# Designing a Minibinder for the PTS Lactose/Cellobiose Transporter Subunit IIA

The target is the PTS lactose/cellobiose transporter subunit IIA from Aerococcus, possibly one domain of a longer protein. The binder is a 75-residue minibinder.

Target sequence: MKLMKQDQMETVMGIIVNAGNAKSETMEALKLIKEKEFVQARKKLNKANESLILAHKKQTELLTLEAQGTSVDVDLITIHSQDHLMNAITNYDLVKELIEIFEAL

Starting binder sequence: SSESSLRSPEILRRFLSRVRRAAEKIDDPEEVEIIVESAESRVERLAESPDLTEEQFASSLDDLGDFLDFIAALQ

Computed backbone of the complex, before any changes:
Amino acid sequence: MKLMKQDQMETVMGIIVNAGNAKSETMEALKLIKEKEFVQARKKLNKANESLILAHKKQTELLTLEAQGTSVDVDLITIHSQDHLMNAITNYDLVKELIEIFEAL
Amino acid sequence: SSESSLRSPEILRRFLSRVRRAAEKIDDPEEVEIIVESAESRVERLAESPDLTEEQFASSLDDLGDFLDFIAALQ
């Protein structure tokens, strides 16, 4: 933590927030699937994908900042942010498949 | 009213309480300053974002609070 600069902290918070936004939009898409509103569910997934792109940009920025060496605490904080991003990607991929399954029913 | 007045004061107060609790667990005043300034900057941007619903705003602050709890646990 003592090695984490303000730019690194802001970038990590950016990953967490954008991954969270993607997850929120993905869960709204799931609600729309339950209501058989598949066009609107796809629109929500498109918005979720926009947030994932922003989170990925922040992840790339973080890798550039970390190329100069890190502490164990900075590595753990980075891993924590990646968990949020991986969770959001997995939820997105799953709900995208659920749209196709339920629309075919 | 300002754009910040369109957001729930209760959600903001709850988040700022989480920031304070996390900051209390951190010994280094320079690290506290970085965490507090970064959280305040991020909240301000989220509060002003026209694309976020109030529910998404609250969820983003919950995620940031969980992250601050994680940082504090590293102490």

The structures and the binding outcomes in these notes are all computed, not measured, and whether any of these designs really binds is unknown.

In the starting model, the binder's third and fourth helices make the contacts. On helix 4, F67 lies among target residues M9, V12, M13, I16, I77 and H80, with F70, I71 and L74 beside it, all touching I77. L64 sits on target M13 and V17, and L46 of helix 3 also meets V17. Polar contacts surround this greasy centre: binder R42 and R45 form salt bridges with target E10, S60 hydrogen-bonds to N21, and Q56 to E25. At one end, binder E31 rests against target M1.

Each mutant below is built on the running best, which at first is the starting design.

## 1. Mutant S60T/D63S/L64I/L74F

The S60T/D63S/L64I/L74F variant, set against the running best, is predicted to be a much weaker binder of the target. The running best stays as it is. Before the edits, S60 hydrogen-bonds to target N21, D63 lightly touches I16 and G20, L64 covers M13 and V17, and L74 meets I77. The model finds no placement for the mutant that it trusts, so its new contacts can't be read. Two of the edits reshape greasy side chains at the interface, which may upset the fit, but the four changes can't be separated.

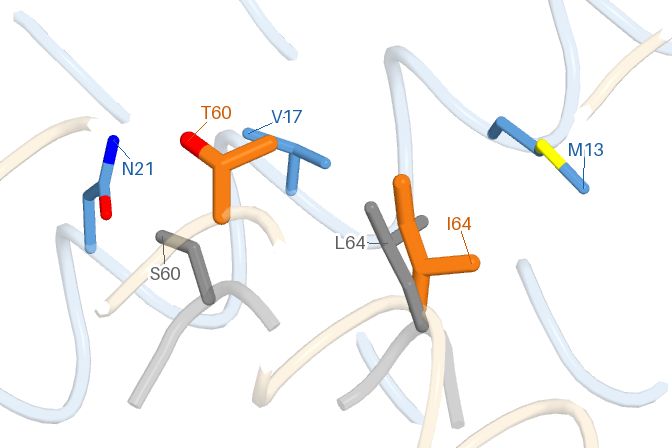
Close-up of L64I and S60T near target residues M13, V17 and N21, with old side chains in gray, new ones in orange and the target in blue. The close-ups each come from a single predicted structure, whose polar contacts are dashed; the text goes by what most predictions agree on, which may be fewer bonds.

## 2. Mutant F70L

The model says F70L weakens the interface with the target, and the edit is dropped. This is a single change, so the predicted loss belongs to it. F70 sits on helix 4 against target L76, I77 and H80. Leucine is still greasy but smaller and without an aromatic ring, and that missing ring is a likely reason for the loss. The mutant's own pose is too uncertain to show which contacts go.

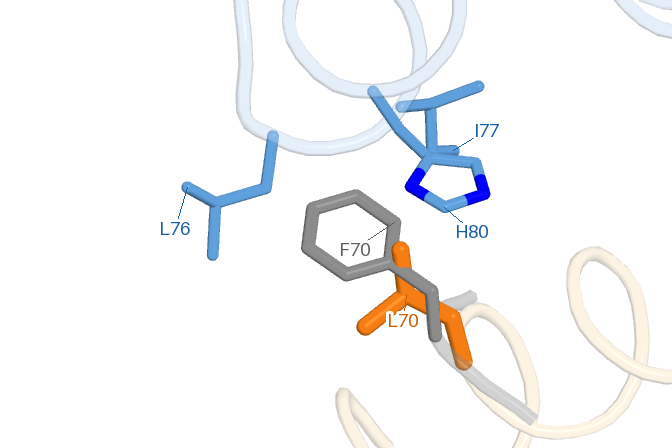
Close-up of F70L near target residues L76, I77 and H80.

## 3. Mutant F67Y

Introducing F67Y will, by prediction, sharply lower binding to the target. The running best keeps F67. Tyrosine is phenylalanine plus one hydroxyl group, so this is a small edit at a crowded spot: F67 touches M9, V12, M13, I16, I77 and H80 on the target. The probable trouble is a polar group placed among mostly greasy neighbours. Again the model settles on no reliable pose, so this remains an inference.

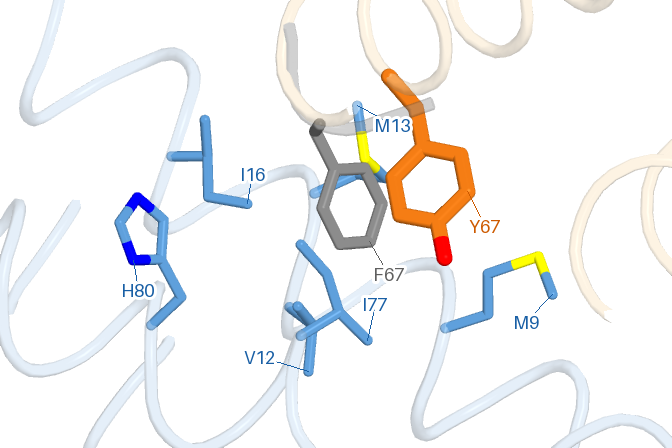
Close-up of F67Y near target residues M9, V12, M13, I16, I77 and H80.

## 4. Mutant E31L/R42L/D63E/I71K

By the model's reckoning, the E31L/R42L/D63E/I71K variant is a far weaker binder than the running best, which is unchanged. R42 bridges to target E10 and leans on V17, though it also lies near K58, a like charge. I71 touches M1, M9 and I77, E31 touches M1, and D63 only grazes I16 and G20. I71K is the natural suspect, since it puts a charge where a greasy side chain met greasy residues. With four edits and no dependable pose, none can be blamed outright.

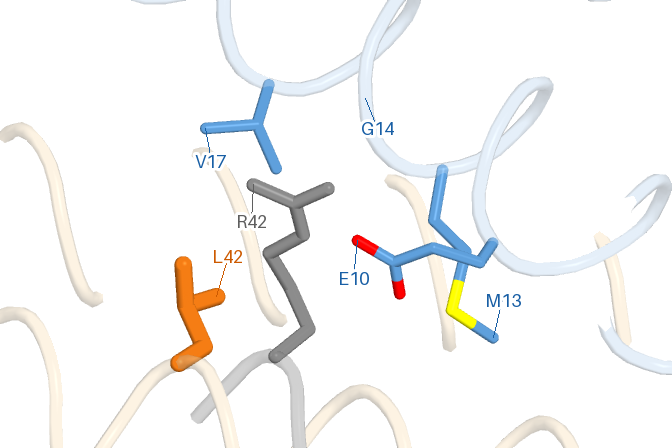
Close-up of R42L, laid onto the earlier design's pose, near target residues E10, M13, G14 and V17.

## 5. Mutant S38Y/L46I/L74I

Predicted binding to the target under S38Y/L46I/L74I is badly impaired, and the running best stands. S38 is a small residue on helix 3 against target M9 and M13; L46 meets V17, and L74 meets I77. The two isoleucines keep the greasy character and alter only the shape. Tyrosine is much bulkier than serine, so crowding at position 38 is a reasonable guess, but the edits arrive together and the mutant's placement is unclear.

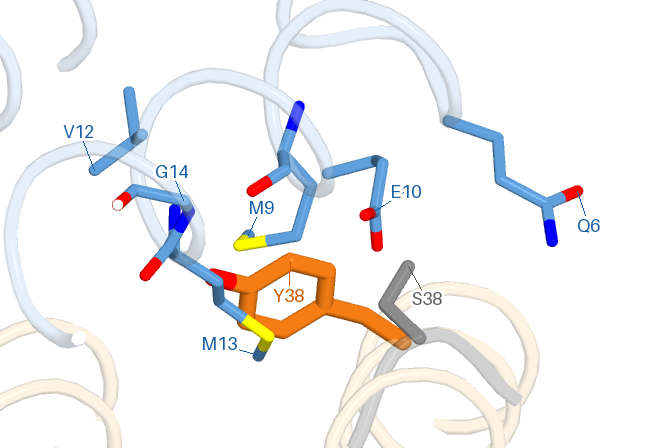
Close-up of S38Y, laid onto the earlier design's pose, near target residues Q6, M9, E10, V12, M13 and G14.

## 6. Mutant E31F/I35V/L46E

The E31F/I35V/L46E variant, set against the running best, is predicted to be a much weaker binder of the target. None of its edits is kept. E31 rests on target M1, I35 lightly touches M9 and M13, and L46 covers V17. L46E would set a negative charge against greasy V17, a plausible cost. The model offers no firm pose to test that idea, and the other two edits may contribute.

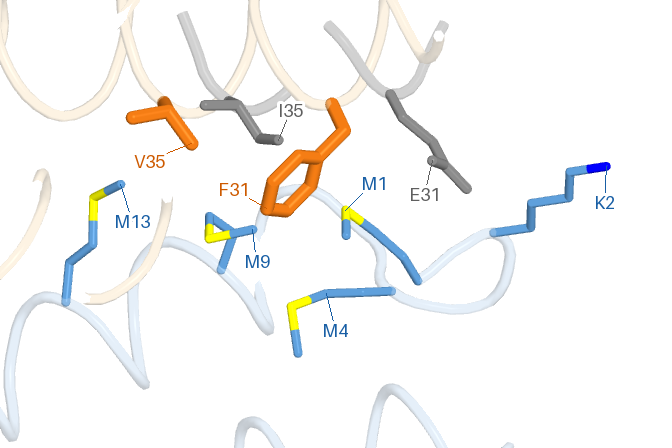
Close-up of E31F and I35V, laid onto the earlier design's pose, near target residues M1, K2, M4, M9 and M13.

## 7. Mutant R42V

The model says R42V greatly strengthens the interface with the target, and V42 joins the running best. The edit gives up R42's salt bridge with target E10 and its contact with V17. In return, V42 sits against E10 and M13, while binder A39 now meets M13 and S41 hydrogen-bonds to E10. R45 still bridges to E10. A likely reason for the gain is that a compact greasy side chain suits M13, and the positive charge near target K58 is gone.

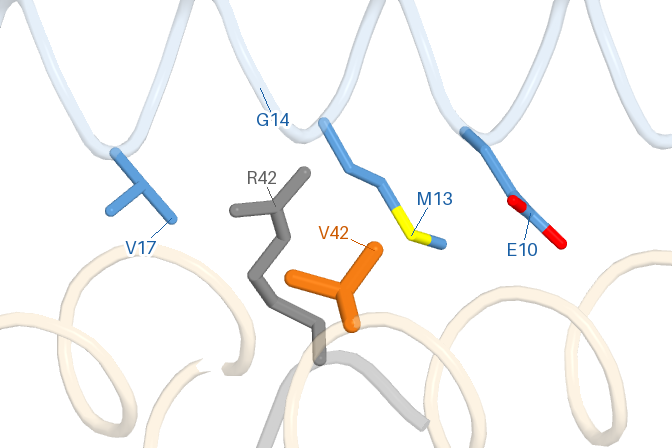
Close-up of R42V near target residues E10, M13, G14 and V17.

## 8. Mutant E31N/S60A/I71V

Introducing E31N/S60A/I71V will, by prediction, lower binding to the target. The running best stays. N31 looks promising on its own: its side chain hydrogen-bonds to the backbone of target M1, and it rests on L3. A60 keeps the contact with V17 but loses serine's hydrogen bond to N21. V71, one carbon shorter than isoleucine, keeps I77 and loses M1 and M9. That lost greasy contact may explain the drop, though the trio doesn't prove it.

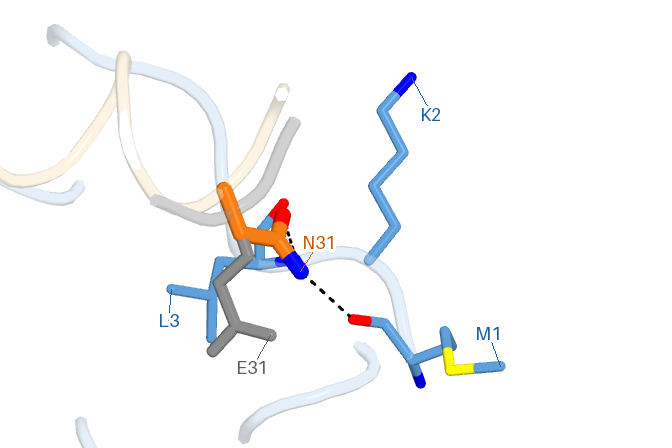
Close-up of E31N near target residues M1, K2 and L3.

## 9. Mutant S60A

By the model's reckoning, the S60A variant is about as good a binder as the running best, which is left unchanged. S60 touches target V17 and hydrogen-bonds to N21; A60 keeps the first and loses the second. Tested alone, the swap suggests that this hydrogen bond adds little to predicted binding. It also makes S60A an unlikely sole cause of the previous mutant's loss.

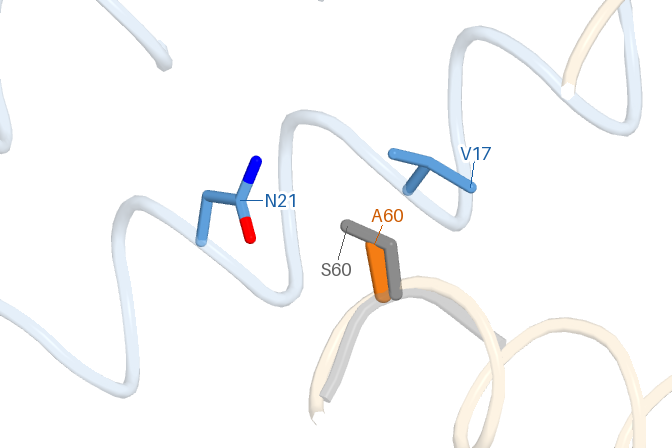
Close-up of S60A near target residues V17 and N21.

## 10. Mutant E37Q/S41G/L64V

Predicted binding to the target under E37Q/S41G/L64V is severely impaired, and nothing is carried forward. Q37 actually makes a fuller contact with target Q6 than E37 did. G41, having no side chain, loses the hydrogen bond to E10, and the smaller V64 keeps M13 but lets go of V17. Nearby, A39 loses M13, V42 loses E10 and L46 loses V17. The shrunken side chains probably loosen the packing, though their shares can't be divided.

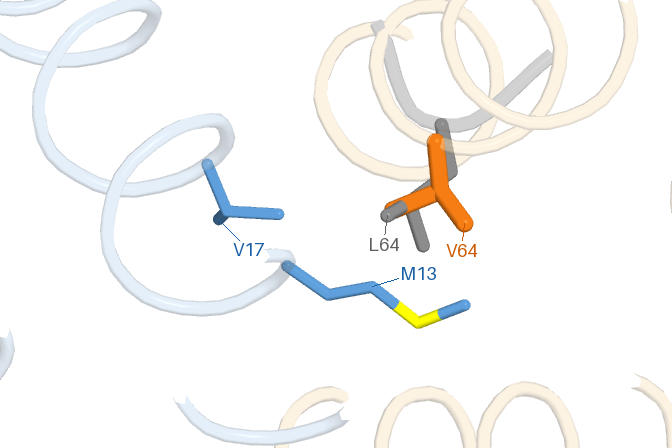
Close-up of L64V near target residues M13 and V17.

## 11. Mutant E37Y/V42A/F67M/Q75W

The E37Y/V42A/F67M/Q75W variant, set against the running best, is predicted to be a much weaker binder of the target. The running best holds. Two large aromatics do find partners: Y37 meets target Q6 and E10, and W75 covers M1, K2 and L3. Meanwhile A42 is too small to do more than graze M13 and V17, M67 gives up M9, V12 and M13, and both S41 and R45 lose their polar contacts with E10. New contacts at the edge don't appear to repay losses at the centre.

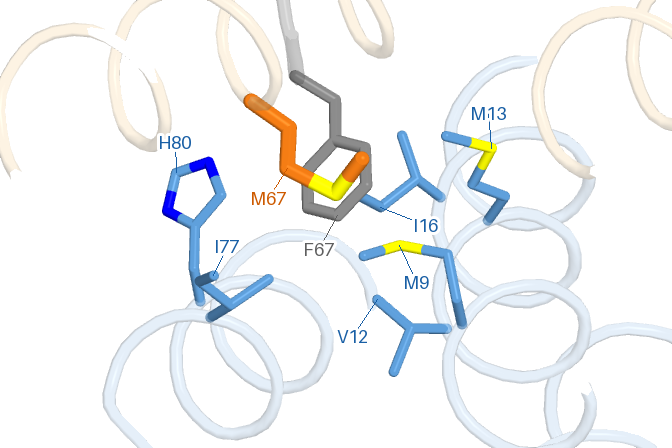
Close-up of F67M near target residues M9, V12, M13, I16, I77 and H80.

## 12. Mutant E37M/S38P/F67W/I71L

The model says E37M/S38P/F67W/I71L greatly weakens the interface with the target, so all four edits are dropped. F67 and I71 are greasy contacts on helix 4, S38 lies against target M9 and M13, and E37 only brushes Q6. Proline inside a helix usually disturbs it, so S38P is a fair suspect. The bulkier W67 is another, and the unreliable pose doesn't choose between them.

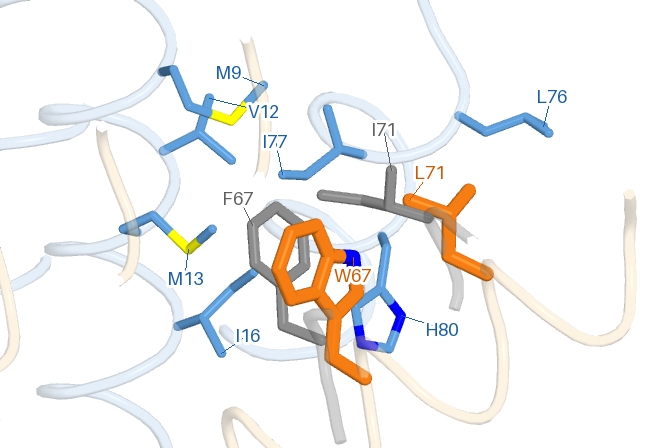
Close-up of F67W and I71L near target residues M9, V12, M13, I16, L76, I77 and H80.

## 13. Mutant A58E

Introducing A58E will, by prediction, leave binding to the target essentially intact, and the running best isn't changed. Position 58 is on helix 4, but neither alanine nor glutamate there has a steady target contact, which fits the flat result. Binder A39 does lose its contact with target M13, apparently at little cost.

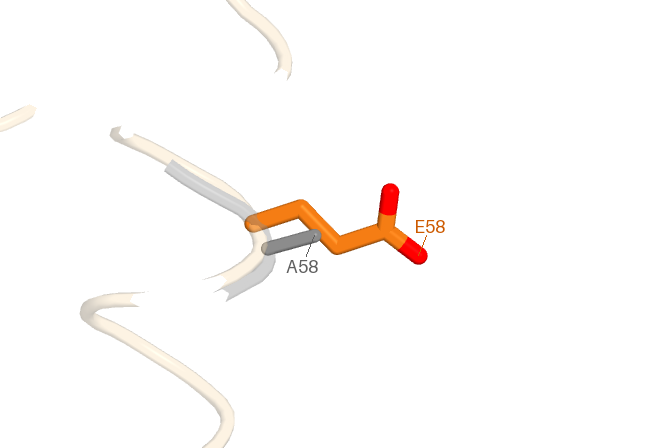
Close-up of A58E, with no target residue near enough to be drawn.

## 14. Mutant E31N/E44G/T53D/A58E

By the model's reckoning, the E31N/E44G/T53D/A58E variant is a stronger binder than the running best, and all four edits are carried forward. Only position 31 touches the target. E31 rested on M1; the side chain of N31 hydrogen-bonds to the backbone of M1 and L3 and also sits on L3. An uncharged polar side chain suits exposed backbone, so N31 may help. The contacts don't show what the other three edits do, and the gain can't be assigned to one.

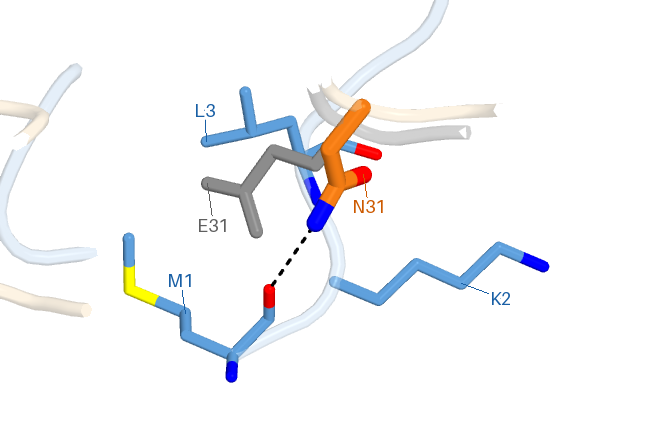
Close-up of E31N near target residues M1, K2 and L3.

## 15. Mutant N31G/D63N/L64I/F67V

Predicted binding to the target under N31G/D63N/L64I/F67V is badly impaired, and the running best remains. V67 reaches only I16 of the six target residues F67 touched. I64 loses M13, and G31 loses both hydrogen bonds. N63 brushes more of the target than D63, and S59 gains a hydrogen bond to N21. The lost greasy contact is the likelier driver, with valine too small to replace the phenylalanine ring.

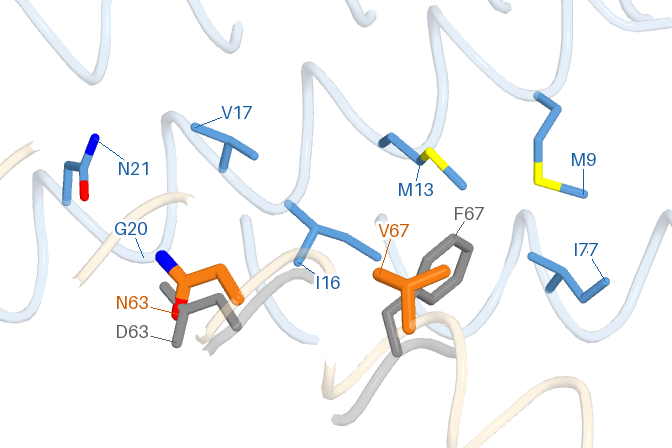
Close-up of F67V and D63N near target residues M9, M13, I16, V17, G20, N21 and I77.

## 16. Mutant F70A/I71K/Q75E

The F70A/I71K/Q75E variant, set against the running best, is predicted to be a much weaker binder of the target. It is set aside. F70 meets target I77 and H80, I71 meets L3, M9 and I77, and Q75 only skims M1 and L3. The edits remove an aromatic ring and put a charge beside it in a greasy patch, a plausible double cost. No trustworthy pose is available to confirm it.

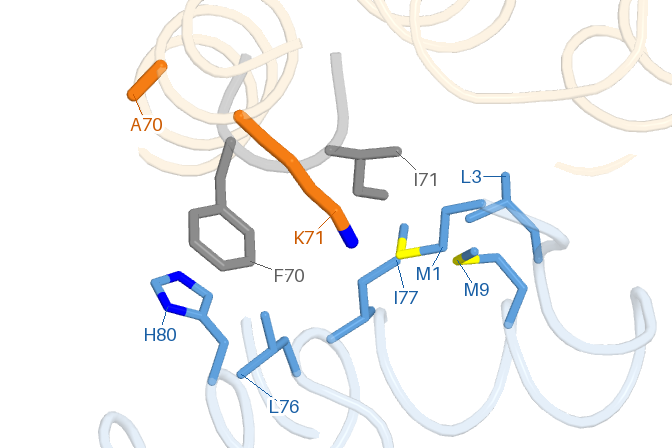
Close-up of I71K and F70A, laid onto the earlier design's pose, near target residues M1, L3, M9, L76, I77 and H80.

## 17. Mutant E37K/S60A/D63S

The model says E37K/S60A/D63S strengthens the interface with the target, and the three edits enter the running best. K37 still only grazes Q6 and E10, but its charge is now opposite to E10's, which may help. A60 keeps V17, and its backbone hydrogen-bonds to N21. S63 lightly touches I16, V17 and G20. Around them, S59 and the backbone of Q56 gain hydrogen bonds to N21, and E55 gains a salt bridge with K44. S60A was neutral alone, but the trio's gain can't be divided further.

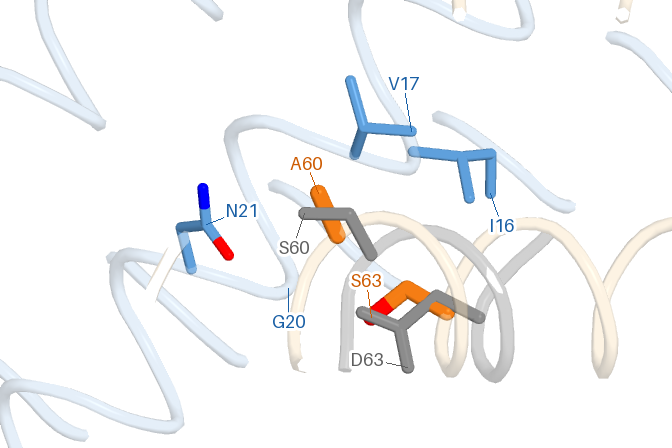
Close-up of S60A and D63S near target residues I16, V17, G20 and N21.

## 18. Mutant V42L/L46K/L68G/L74R

Introducing V42L/L46K/L68G/L74R will, by prediction, sharply lower binding to the target, and the running best is kept. V42 sits on E10 and M13, L46 on V17 and L74 on I77, while L68 barely reaches M13. Two edits put positive charges against greasy target residues, and glycine tends to loosen a helix. Any of these could hurt, and the model has no clear pose to rank them.

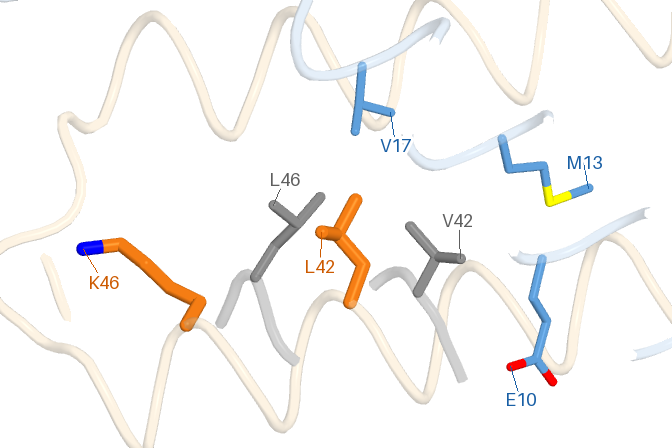
Close-up of V42L and L46K, laid onto the earlier design's pose, near target residues E10, M13 and V17.

## The overall best design

The best design is the E37K/S60A/D63S mutant, which also carries R42V and E31N/E44G/T53D/A58E. It is predicted to bind far more strongly than the starting design, with a confidently modelled interface.

Final binder sequence: SSESSLRSPEILRRFLSRVRRAAEKIDDPENVEIIVKSAESVVGRLAESPDLDEEQFESALDSLGDFLDFIAALQ

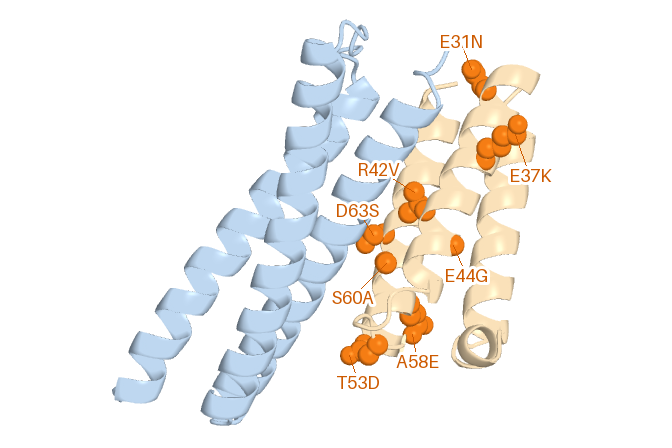
The whole final complex, with the target in pale blue, the binder in pale orange and the side chains that differ from the start as orange spheres.

## What this target wants from a binder

The predictions favor a greasy helix 4 face against target M9, M13, I16, V17 and I77. Position 67 wants phenylalanine: tyrosine alone is predicted to cost a great deal, and methionine, tryptophan and valine appear only in much weaker groups. Position 70 also favors phenylalanine, since leucine alone is weaker. Keep I71, L64, L74 and L46 greasy and unchanged; every group that alters them loses predicted binding, though none was tested alone.

On helix 3, position 42 favors valine over arginine. Leucine and alanine there appear only in losing groups, so their own effect is open. S38 seems best left small. Keep S41 and R45 facing target E10, with lysine at 37 a reasonable companion.

At the edges, asparagine at 31 can hold the backbone of M1 and L3, though it appears in both a stronger and a weaker group. Position 60 accepts alanine, and 58 accepts glutamate. Serine at 63 likewise has a mixed record. Above all, avoid charges in the greasy patch, smaller side chains at its centre and proline within helix 3; these warnings rest largely on grouped edits.